The target is a regulatory LuxR family protein from Pantoea.

Target sequence: MELKSTQGKKVYLTEQELSLSWLFMTGMTVNQIAYQMASPVHVIYYLKQKIMQKVGVRNNSEFILWLIHLRK

Starting antibody Fv, with each chain numbered sequentially: VH: EVQLVQSGAEVKKPGSSVKVSCKASGGSFSDAIFSWVRQAPGQGLEWMGVIIVMSGRTDYAQKFQGRVTITADESTSTAYMELSSLRSEDTAVYYCARERFILDPSTLAYWGQGTLVTVSS VL: NFMLTQPHSVSESPGKTVTISCTRSSGSIRRAYVQWYQQRPGSAPTTVIYRNSNRASGVPDRFSGSIDSSSNSASLTISGLKTEDEADYYCQSYDYNSSAQVFGGGTKLTVL

Computed backbone of the complex, before any changes:
């Protein structure tokens, strides 16, 4: 899916990247996401960091704000 | 293609430390997730720990917590495993391994050739 | 943590079928994927099966993987056995909570 980074650049998130981003926005912990995805926590941390780099956010607060704006 | 080349065999005295290197080529090093796995003579595979190169995050097996340090150097595309306070039961072949793809969690698809570490007085 | 228990050895004749079991001691086998590795003497392990049942590239169709929730176990099945299949086989899984990874004790397959 084509979206915009915080710097206005075009970015593409896969369906899995979007689904994971949604889970973080809903307040699920890494452990809860790991359980749901049948995936170890180090993979969940890795995926989160990749998405954050892709969209140009530096911390969790910026990431949540970006997701909120995406939903509007 | 990902290839992992490890440092040569080492002979160590009890109480010392060893640092094994794993030079990676092919693929993106910063995207890599490496595990270290050892195998004592005639024994099975034993997982030691994992590193996410991008963040430096590590998770260690409980047995090695406090003795093992796993690091990565992006400038040389090399992962390292250091094991301290060596004992004779640490004599083993030490492997580095890289996960294939993040959607194939904990699948160790690429393996180094192994490094024999012998601990003897 | 948990343990993965494999038979120490199995043997079977060329052309026959063998199944290697891998039983998880705690936590459900369904909540973490199982991998299988083949190791020939003097060599590093190679991946045979990942995500319970997917064959790695170059692995023949006669290798298959499955899981069984009722026995809390995974199985590697090799049909049409060939002498080149003689090796040690390890199952592997993980604790999703801690990222701890666990190998089974290994199974020596002998093809008589």
């Amino acid at each position: 899916m084509e979206l915009k980074s915080t710097q206005g650049k075009k970015v593409y998130l896969t369906e899995q990247e979007l689904s994971l981003s949604w889970l973080f926005m809903t307040g699920m912990t890494v452990n809860q996401i790991a359980y749901q995805m049948a995936s170890p926590v180090h993979v969940i941390y890795y995926l989160k960091q990749k998405i954050m780099q892709k969209v140009g956010v530096r911390n969790n607060s910026e990431f949540i704000l970006w997701l909120i704006h995406l939903r509007k | 293609e990902v290839q992992l080349v490890q440092s040569g065999a080492e002979v160590k005295k009890p109480g010392s430390s060893v640092k094994v290197s794993c030079k990676a080529s092919g693929g993106s090093f910063s995207d890599a997730i490496f595990s270290w796995v050892r195998q004592a003579p005639g024994q099975g595979l034993e997982w030691m720990g994992v590193i996410i190169v991008m963040s430096g995050r590590t998770d260690y097996a409980q047995k090695f917590q406090g003795r093992v340090t796993i690091t990565a150097d992006e400038s040389t595309s090399t992962a390292y495993m250091e094991l301290s306070s060596l004992r004779s039961e640490d004599t083993a072949v030490y492997y580095c391994a890289r996960e294939r793809f993040i959607l194939d969690p904990s699948t160790l698809a690429y393996w180094g050739q192994g490094t024999l570490v012998t601990v003897s007085s | 943590n948990f343990m993965l228990t494999q038979p120490h050895s199995v043997s079977e004749s060329p052309g026959k079928t063998v199944t290697i079991s891998c039983t998880r001691s705690s936590g459900s086998i369904r909540r973490a994927y199982v991998q299988w590795y083949q190791q020939r003497p003097g060599s590093a392990p190679t991946t045979v099966i990942y995500r319970n049942s997917n064959r790695a590239s170059g692995v023949p169709d006669r290798f298959s993987g499955s899981i069984d929730s009722s026995s809390n176990s995974a199985s590697l099945t090799i049909s049409g056995l060939k002498t080149e299949d003689e090796a040690d086989y390890y199952c592997q899984s993980y604790d999703y909570n801690s990222s701890a990874q666990v190998f089974g004790g290994g199974t020596k397959l002998t093809v008589l």

All structures and outcomes here are computed predictions, and none has been tested by experiment.

Q: Light-chain Tyr94 hydrogen bonds to the backbone of target Ala38 and rests against Ser39 and Pro40. What does mutating Tyr94 to Leu do?

A: It is predicted to impair binding, so the starting design remains the baseline. No reliable complex emerges, but leucine lacks both the hydroxyl and the flat ring, and this target loop probably favors one or both.

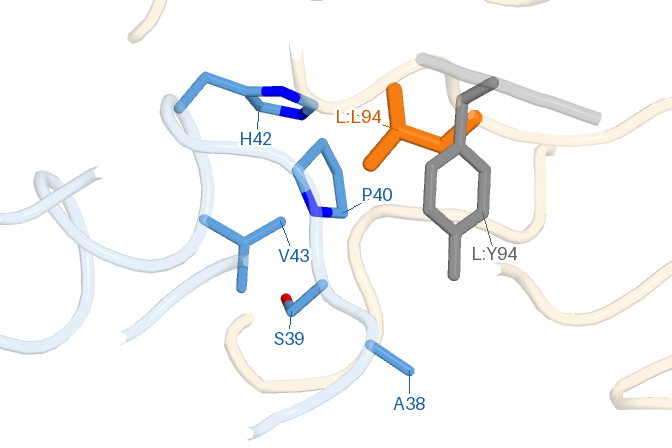
Light-chain Tyr94 to Leu, overlaid on the baseline pose, with the old side chain gray, the new one orange and target Ala38, Ser39 and Pro40 blue. Here and below, any dashes link polar atoms that lie close in one sampled model; the text counts only contacts that most of the models share.

Q: Heavy-chain Ile33 and Ile52 both lie against target His42 and Tyr46. What if Ile33 to Thr is paired with Ile52 to Gln?

A: The pair is predicted to be damaging and is dropped. The antibody's placement becomes uncertain. Polar side chains may cover these target rings less well, though neither mutation can be blamed individually.

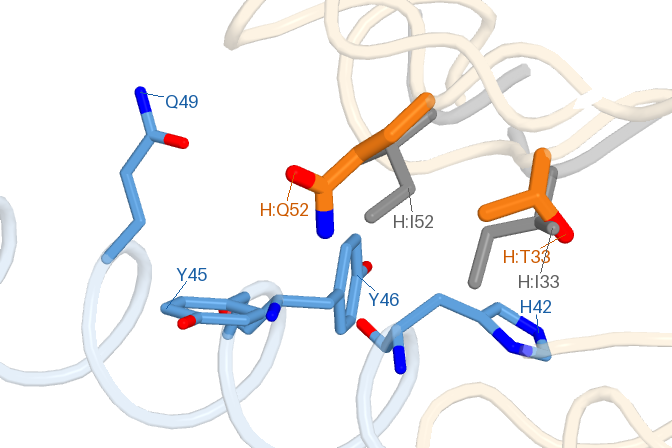
Heavy-chain Ile33 to Thr and Ile52 to Gln, overlaid on the baseline pose near target His42, Tyr45, Tyr46 and Gln49.

Q: How about heavy-chain Ile33 to Val alone, beside the same target His42 and Tyr46?

A: This is predicted to be tolerated, with no real gain, so isoleucine stays. Valine keeps the contact with target Tyr46 but no longer reaches His42, suggesting that the His42 contact is dispensable at this position.

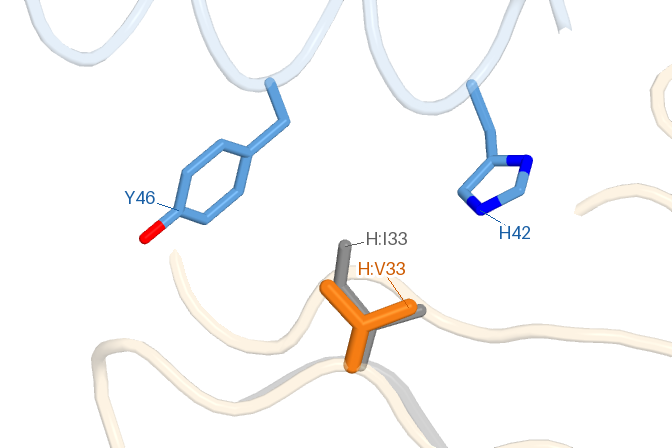
Heavy-chain Ile33 to Val, with target His42 and Tyr46.

Q: Light-chain Ser99 hydrogen bonds to the target backbone at Val41 and His42, and to the His42 ring, which light-chain Gln101 only grazes. What comes of Ser99 to Arg plus Gln101 to Arg?

A: Together they are predicted to impair binding, and the baseline stands. There is no dependable pose to inspect. Two long, positive side chains may be hard to accommodate around target His42.

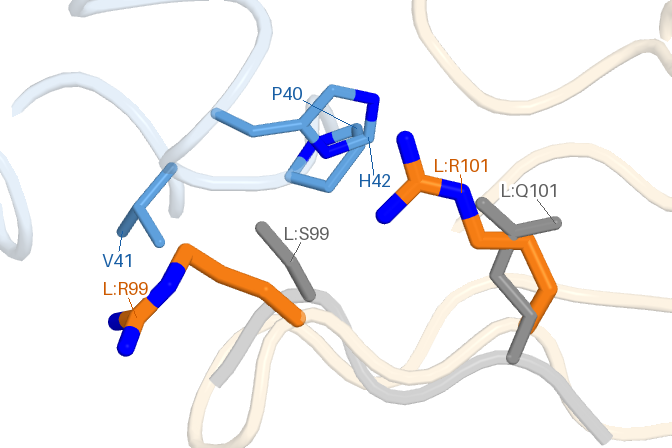
Light-chain Ser99 to Arg and Gln101 to Arg, overlaid on the baseline pose near target Pro40, Val41 and His42.

Q: Heavy-chain Asp59 brushes target His42, while heavy-chain Glu99 hydrogen bonds to it. How do Asp59 to Phe and Glu99 to Leu fare together?

A: They are predicted to be damaging, and neither is kept. The complex cannot be modelled with confidence. Leucine cannot replace the glutamate's hydrogen bond, which is a plausible cause, but the added phenylalanine could also contribute.

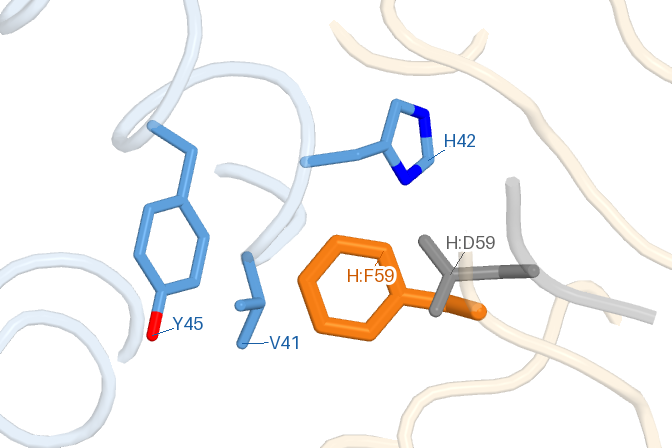
Heavy-chain Asp59 to Phe, with target Val41, His42 and Tyr45.

Q: Light-chain Tyr96 leans on target Ala34 and Tyr35, and its backbone hydrogen bonds to that of target Val41. What happens with Tyr96 to Glu?

A: The mutation is predicted to impair binding, so tyrosine remains. No convincing pose is found. A charged carboxylate is probably a poor substitute for a ring against this largely nonpolar patch of helix.

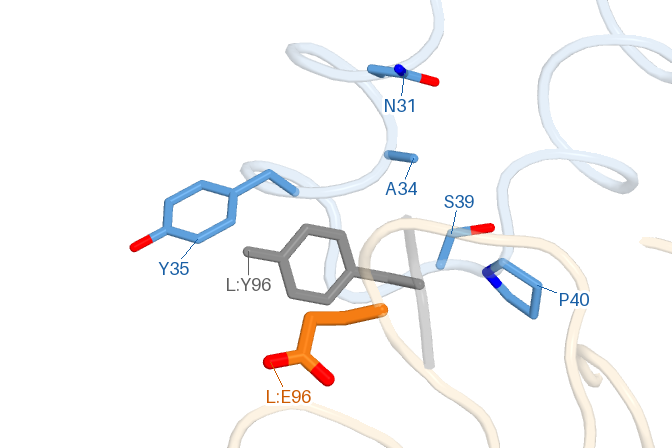
Light-chain Tyr96 to Glu, with target Asn31, Ala34 and Tyr35.

Q: Heavy-chain Phe101, in CDR-H3, makes no consistent contact with the target. What is the effect of Phe101 to Val?

A: This step is predicted to improve binding and becomes the baseline. Valine settles against target Tyr46, while heavy-chain Ile102 leaves that residue and heavy-chain Pro105 leaves target Pro40. A compact, branched side chain seems to fit against the helix where the large ring does not.

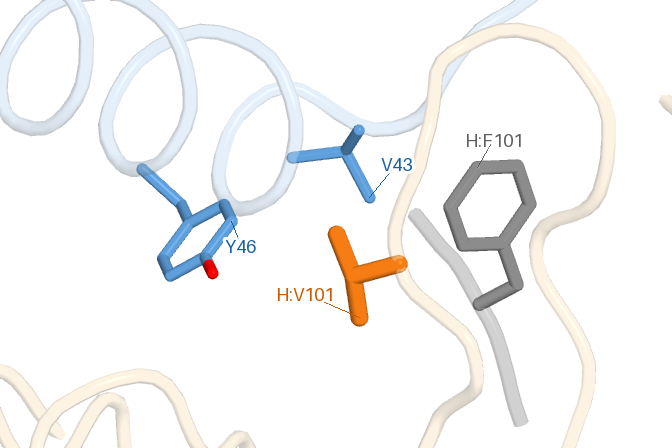
Heavy-chain Phe101 to Val, with target Val43 and Tyr46.

Q: In the same loop, heavy-chain Asp104 also has no lasting target contact. What does Asp104 to Gly do?

A: It is predicted to be advantageous and is carried forward. The glycine backbone hydrogen bonds to target Ser39, and heavy-chain Val101 now reaches target Leu47. Glycine allows backbone angles that other residues disfavor, which may let the loop sit closer. Removing the charge could also help.

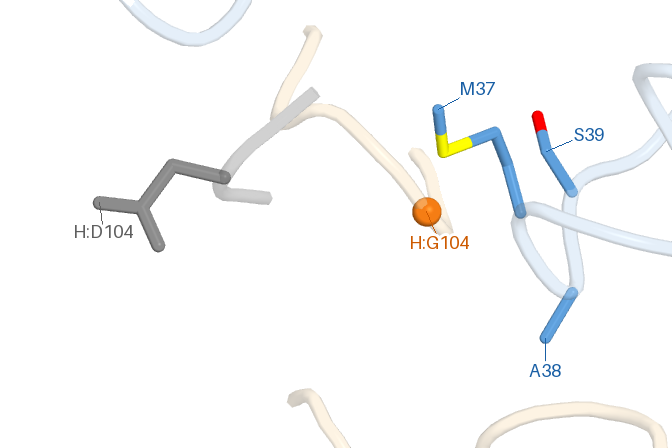
Heavy-chain Asp104 to Gly, with the earlier binder overlaid on the new pose near target Met37, Ala38 and Ser39.

Q: Light-chain Tyr96 still rests on target Ala34 and Tyr35. What about Tyr96 to Trp?

A: The larger ring is predicted to be damaging and is not kept. Tryptophan retains those contacts and adds target Asn31, and heavy-chain Pro105 meets target Pro40 and Val43. However, heavy-chain Gly104 loses its hydrogen bond to target Ser39. The extra bulk may shift the whole fit, so added contacts need not mean a better interface.

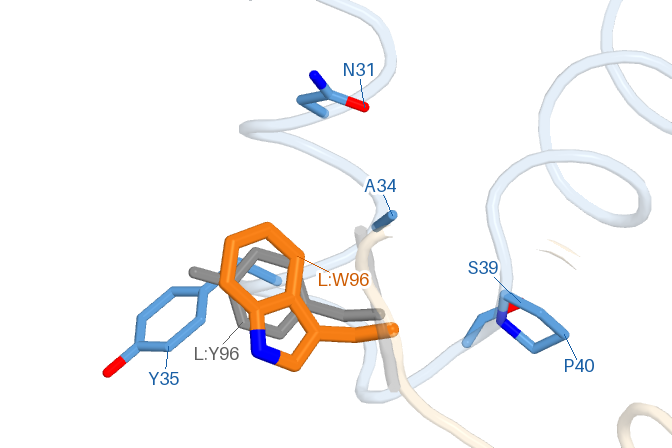
Light-chain Tyr96 to Trp, with target Asn31, Ala34 and Tyr35.

Q: Heavy-chain Arg100 has no regular target partner, and light-chain Gln101 only skims target Pro40 and His42. What follows from Arg100 to Glu with Gln101 to Tyr?

A: The combination is predicted to improve binding, and both mutations join the baseline. The tyrosine lies against target Pro40 and His42, while the glutamate makes no stable contact. Light-chain Tyr94 moves its hydrogen bond from the backbone of target Ala38 to that of Val41, and light-chain Tyr96 bonds to the backbone of target Ala34 and touches Ala38. Heavy-chain Ile33 and Gly104 let go of target His42 and Ser39, respectively.

Aromatic rings pack well against proline and histidine, making the tyrosine an appealing explanation, but this step cannot separate it from the charge reversal.

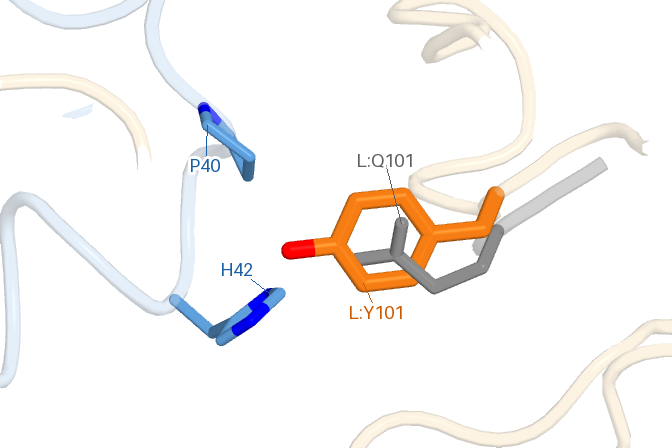
Light-chain Gln101 to Tyr, with target Pro40 and His42.

Q: Heavy-chain Met54 lies along target Tyr46, Gln49 and Lys50. How does Met54 to Ile compare?

A: It is predicted to be tolerated but no better, so methionine stays. Isoleucine trades target Tyr46 for Gln53, and heavy-chain Ser55 picks up target Gln49. The gains and losses appear to balance.

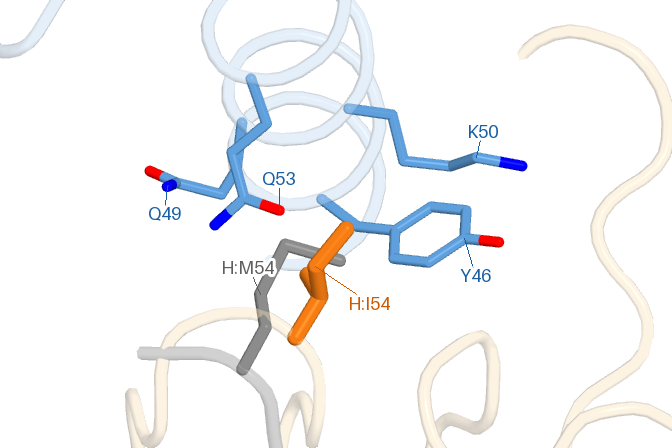
Heavy-chain Met54 to Ile, with target Tyr46, Gln49, Lys50 and Gln53.

Q: Heavy-chain Ile33 now contacts only target Tyr46. What does Ile33 to Trp bring?

A: It is predicted to be severely damaging and is discarded. No trustworthy pose remains. Tryptophan is probably too large for a space that suits isoleucine or valine.

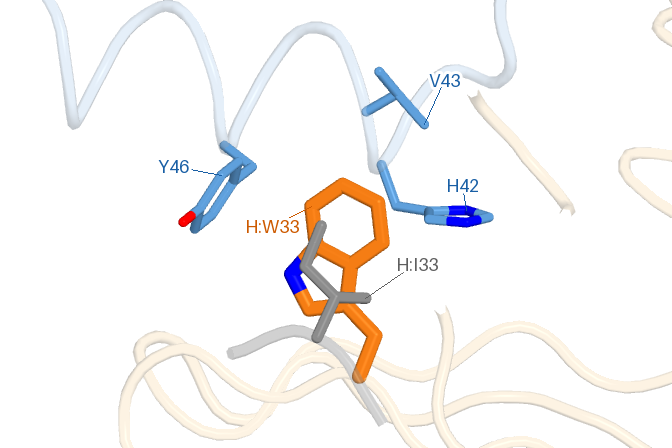
Heavy-chain Ile33 to Trp, with target His42, Val43 and Tyr46.

Q: Light-chain Tyr101 covers target Pro40 and His42. What happens on mutating Tyr101 to Arg?

A: This is predicted to impair binding greatly, so tyrosine is retained. The binding mode becomes unclear. A flexible, positive side chain seems a poor replacement for the ring, consistent with the earlier double mutation that put arginine here.

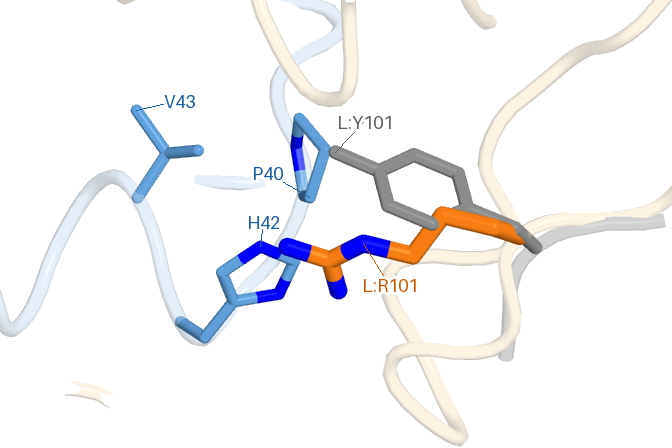
Light-chain Tyr101 to Arg, overlaid on the baseline pose near target Pro40, His42 and Val43.

Q: With heavy-chain Ile33 still against target Tyr46, how does Ile33 to Phe fare?

A: Phenylalanine is predicted to be damaging, and the baseline holds. It reaches target His42, Val43 and Tyr46, but heavy-chain Val101 loses target Val43. Heavy-chain Asp31 also swaps its backbone hydrogen bond with target Tyr46 for side-chain contacts. As with tryptophan, size is the likely problem: the ring appears to gain contacts by displacing its neighbors.

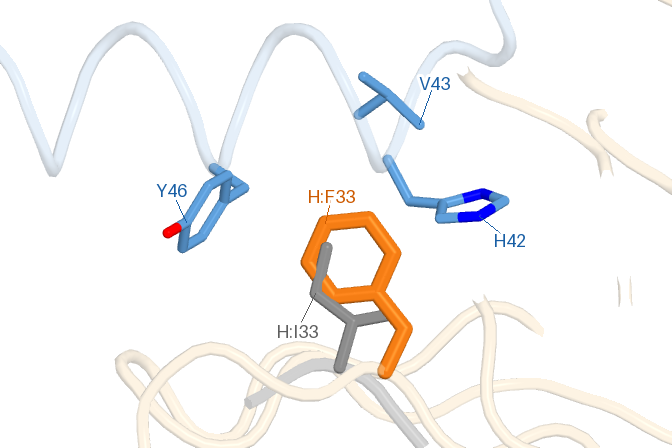
Heavy-chain Ile33 to Phe, with target His42, Val43 and Tyr46.

Q: Light-chain Tyr96 now nestles among target Ala34, Tyr35, Ala38 and Ser39, hydrogen bonding to the backbones of Ala34 and Ser39. What does Tyr96 to Arg do?

A: It is predicted to impair binding sharply and is set aside. Arginine keeps only target Tyr35. Contacts shift elsewhere too: heavy-chain Pro105 and light-chain Tyr94 gain some packing, while heavy-chain Glu99 and Val101 and light-chain Tyr33 lose some. Taken with glutamate and tryptophan, this suggests a site matched to tyrosine's size and hydroxyl.

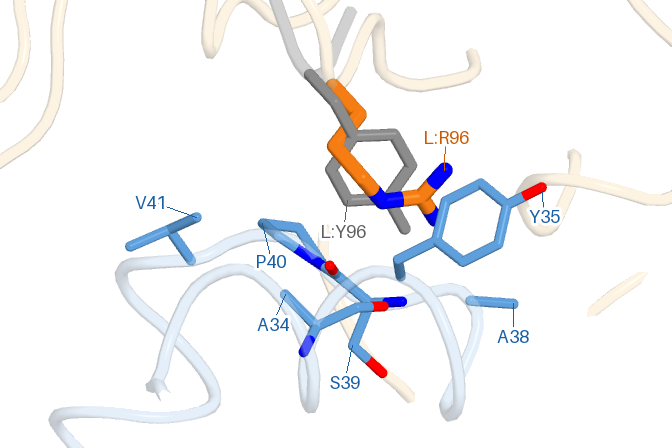
Light-chain Tyr96 to Arg, with target Ala34, Tyr35, Ala38 and Ser39.

Q: Heavy-chain Val101 sits against target Val43, Tyr46 and Leu47. What is the effect of Val101 to Leu?

A: The mutation is predicted to be damaging, so valine stays. Leucine touches only target Tyr46, although heavy-chain Pro105 picks up target Val43. Since phenylalanine also does worse than valine here, a short, beta-branched shape probably matters more than hydrophobicity alone.

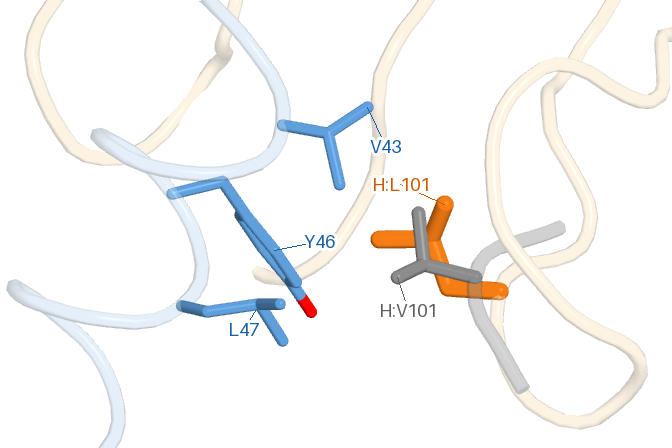
Heavy-chain Val101 to Leu, with target Val43, Tyr46 and Leu47.

Q: Heavy-chain Pro105 makes only glancing contact with target Ala38 and Ser39. What comes of Pro105 to Ser?

A: This step is predicted to be advantageous and becomes the baseline. Serine has no persistent target contact, so its own contacts do not explain the gain. Heavy-chain Gly104 regains its backbone hydrogen bond to target Ser39 and light-chain Tyr96 reaches target Val41, while heavy-chain Asp31 loses its salt bridge with target Lys50. Removing proline's rigid ring may let the loop settle more comfortably.

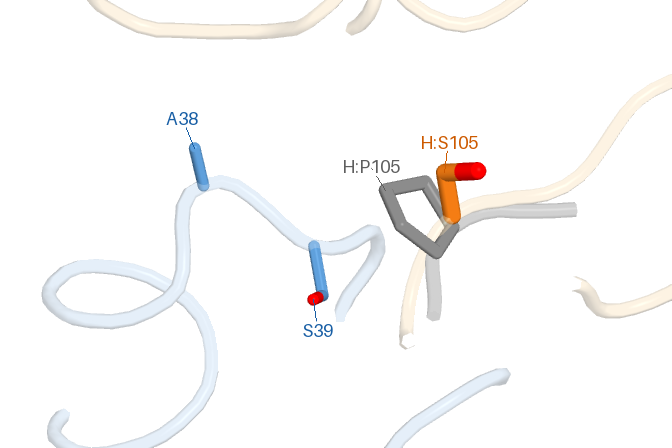
Heavy-chain Pro105 to Ser, with target Ala38 and Ser39.

The best design of the series combines heavy-chain Arg100 to Glu, Phe101 to Val, Asp104 to Gly and Pro105 to Ser with light-chain Gln101 to Tyr. Together these are predicted to improve binding greatly over the start, and the interface is modelled with confidence.

Its sequence: VH: EVQLVQSGAEVKKPGSSVKVSCKASGGSFSDAIFSWVRQAPGQGLEWMGVIIVMSGRTDYAQKFQGRVTITADESTSTAYMELSSLRSEDTAVYYCAREEVILGSSTLAYWGQGTLVTVSS VL: NFMLTQPHSVSESPGKTVTISCTRSSGSIRRAYVQWYQQRPGSAPTTVIYRNSNRASGVPDRFSGSIDSSSNSASLTISGLKTEDEADYYCQSYDYNSSAYVFGGGTKLTVL

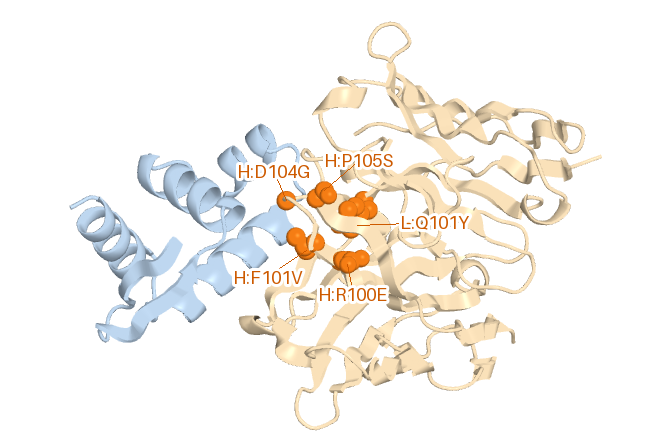
The whole final complex, with the target pale blue, the binder pale orange and the side chains that differ from the start as orange spheres.

For this target, the predictions favor a binder that surrounds His42 and Tyr46 and holds the loop from Ala38 to Pro40. On the heavy-chain side, that means compact aliphatic residues against the target helix: valine at 101, isoleucine or valine at 33, and the retained Val50 and Ile52. Heavy-chain position 54 accepts methionine or isoleucine. Heavy-chain Glu99 supplies a hydrogen bond to target His42, although its role is not tested alone. Small residues at heavy-chain 104 and 105 are favored, probably because they let the backbone reach target Ser39.

On the light-chain side, the predictions favor tyrosines at 94, 96 and 101. Their rings cover the target surface between Ala34 and His42, and their hydroxyls offer hydrogen bonds to its backbone and histidine.

The things to avoid are aromatic bulk at heavy-chain 33, leucine or phenylalanine at heavy-chain 101, leucine at light-chain 94, charge or tryptophan at light-chain 96, and arginine at light-chain 101. Making heavy-chain 33 and 52 both polar, or 59 and 99 both hydrophobic, is also disfavored. Throughout, a side chain that fits alongside its neighbors tends to do better than one that merely reaches more of the target.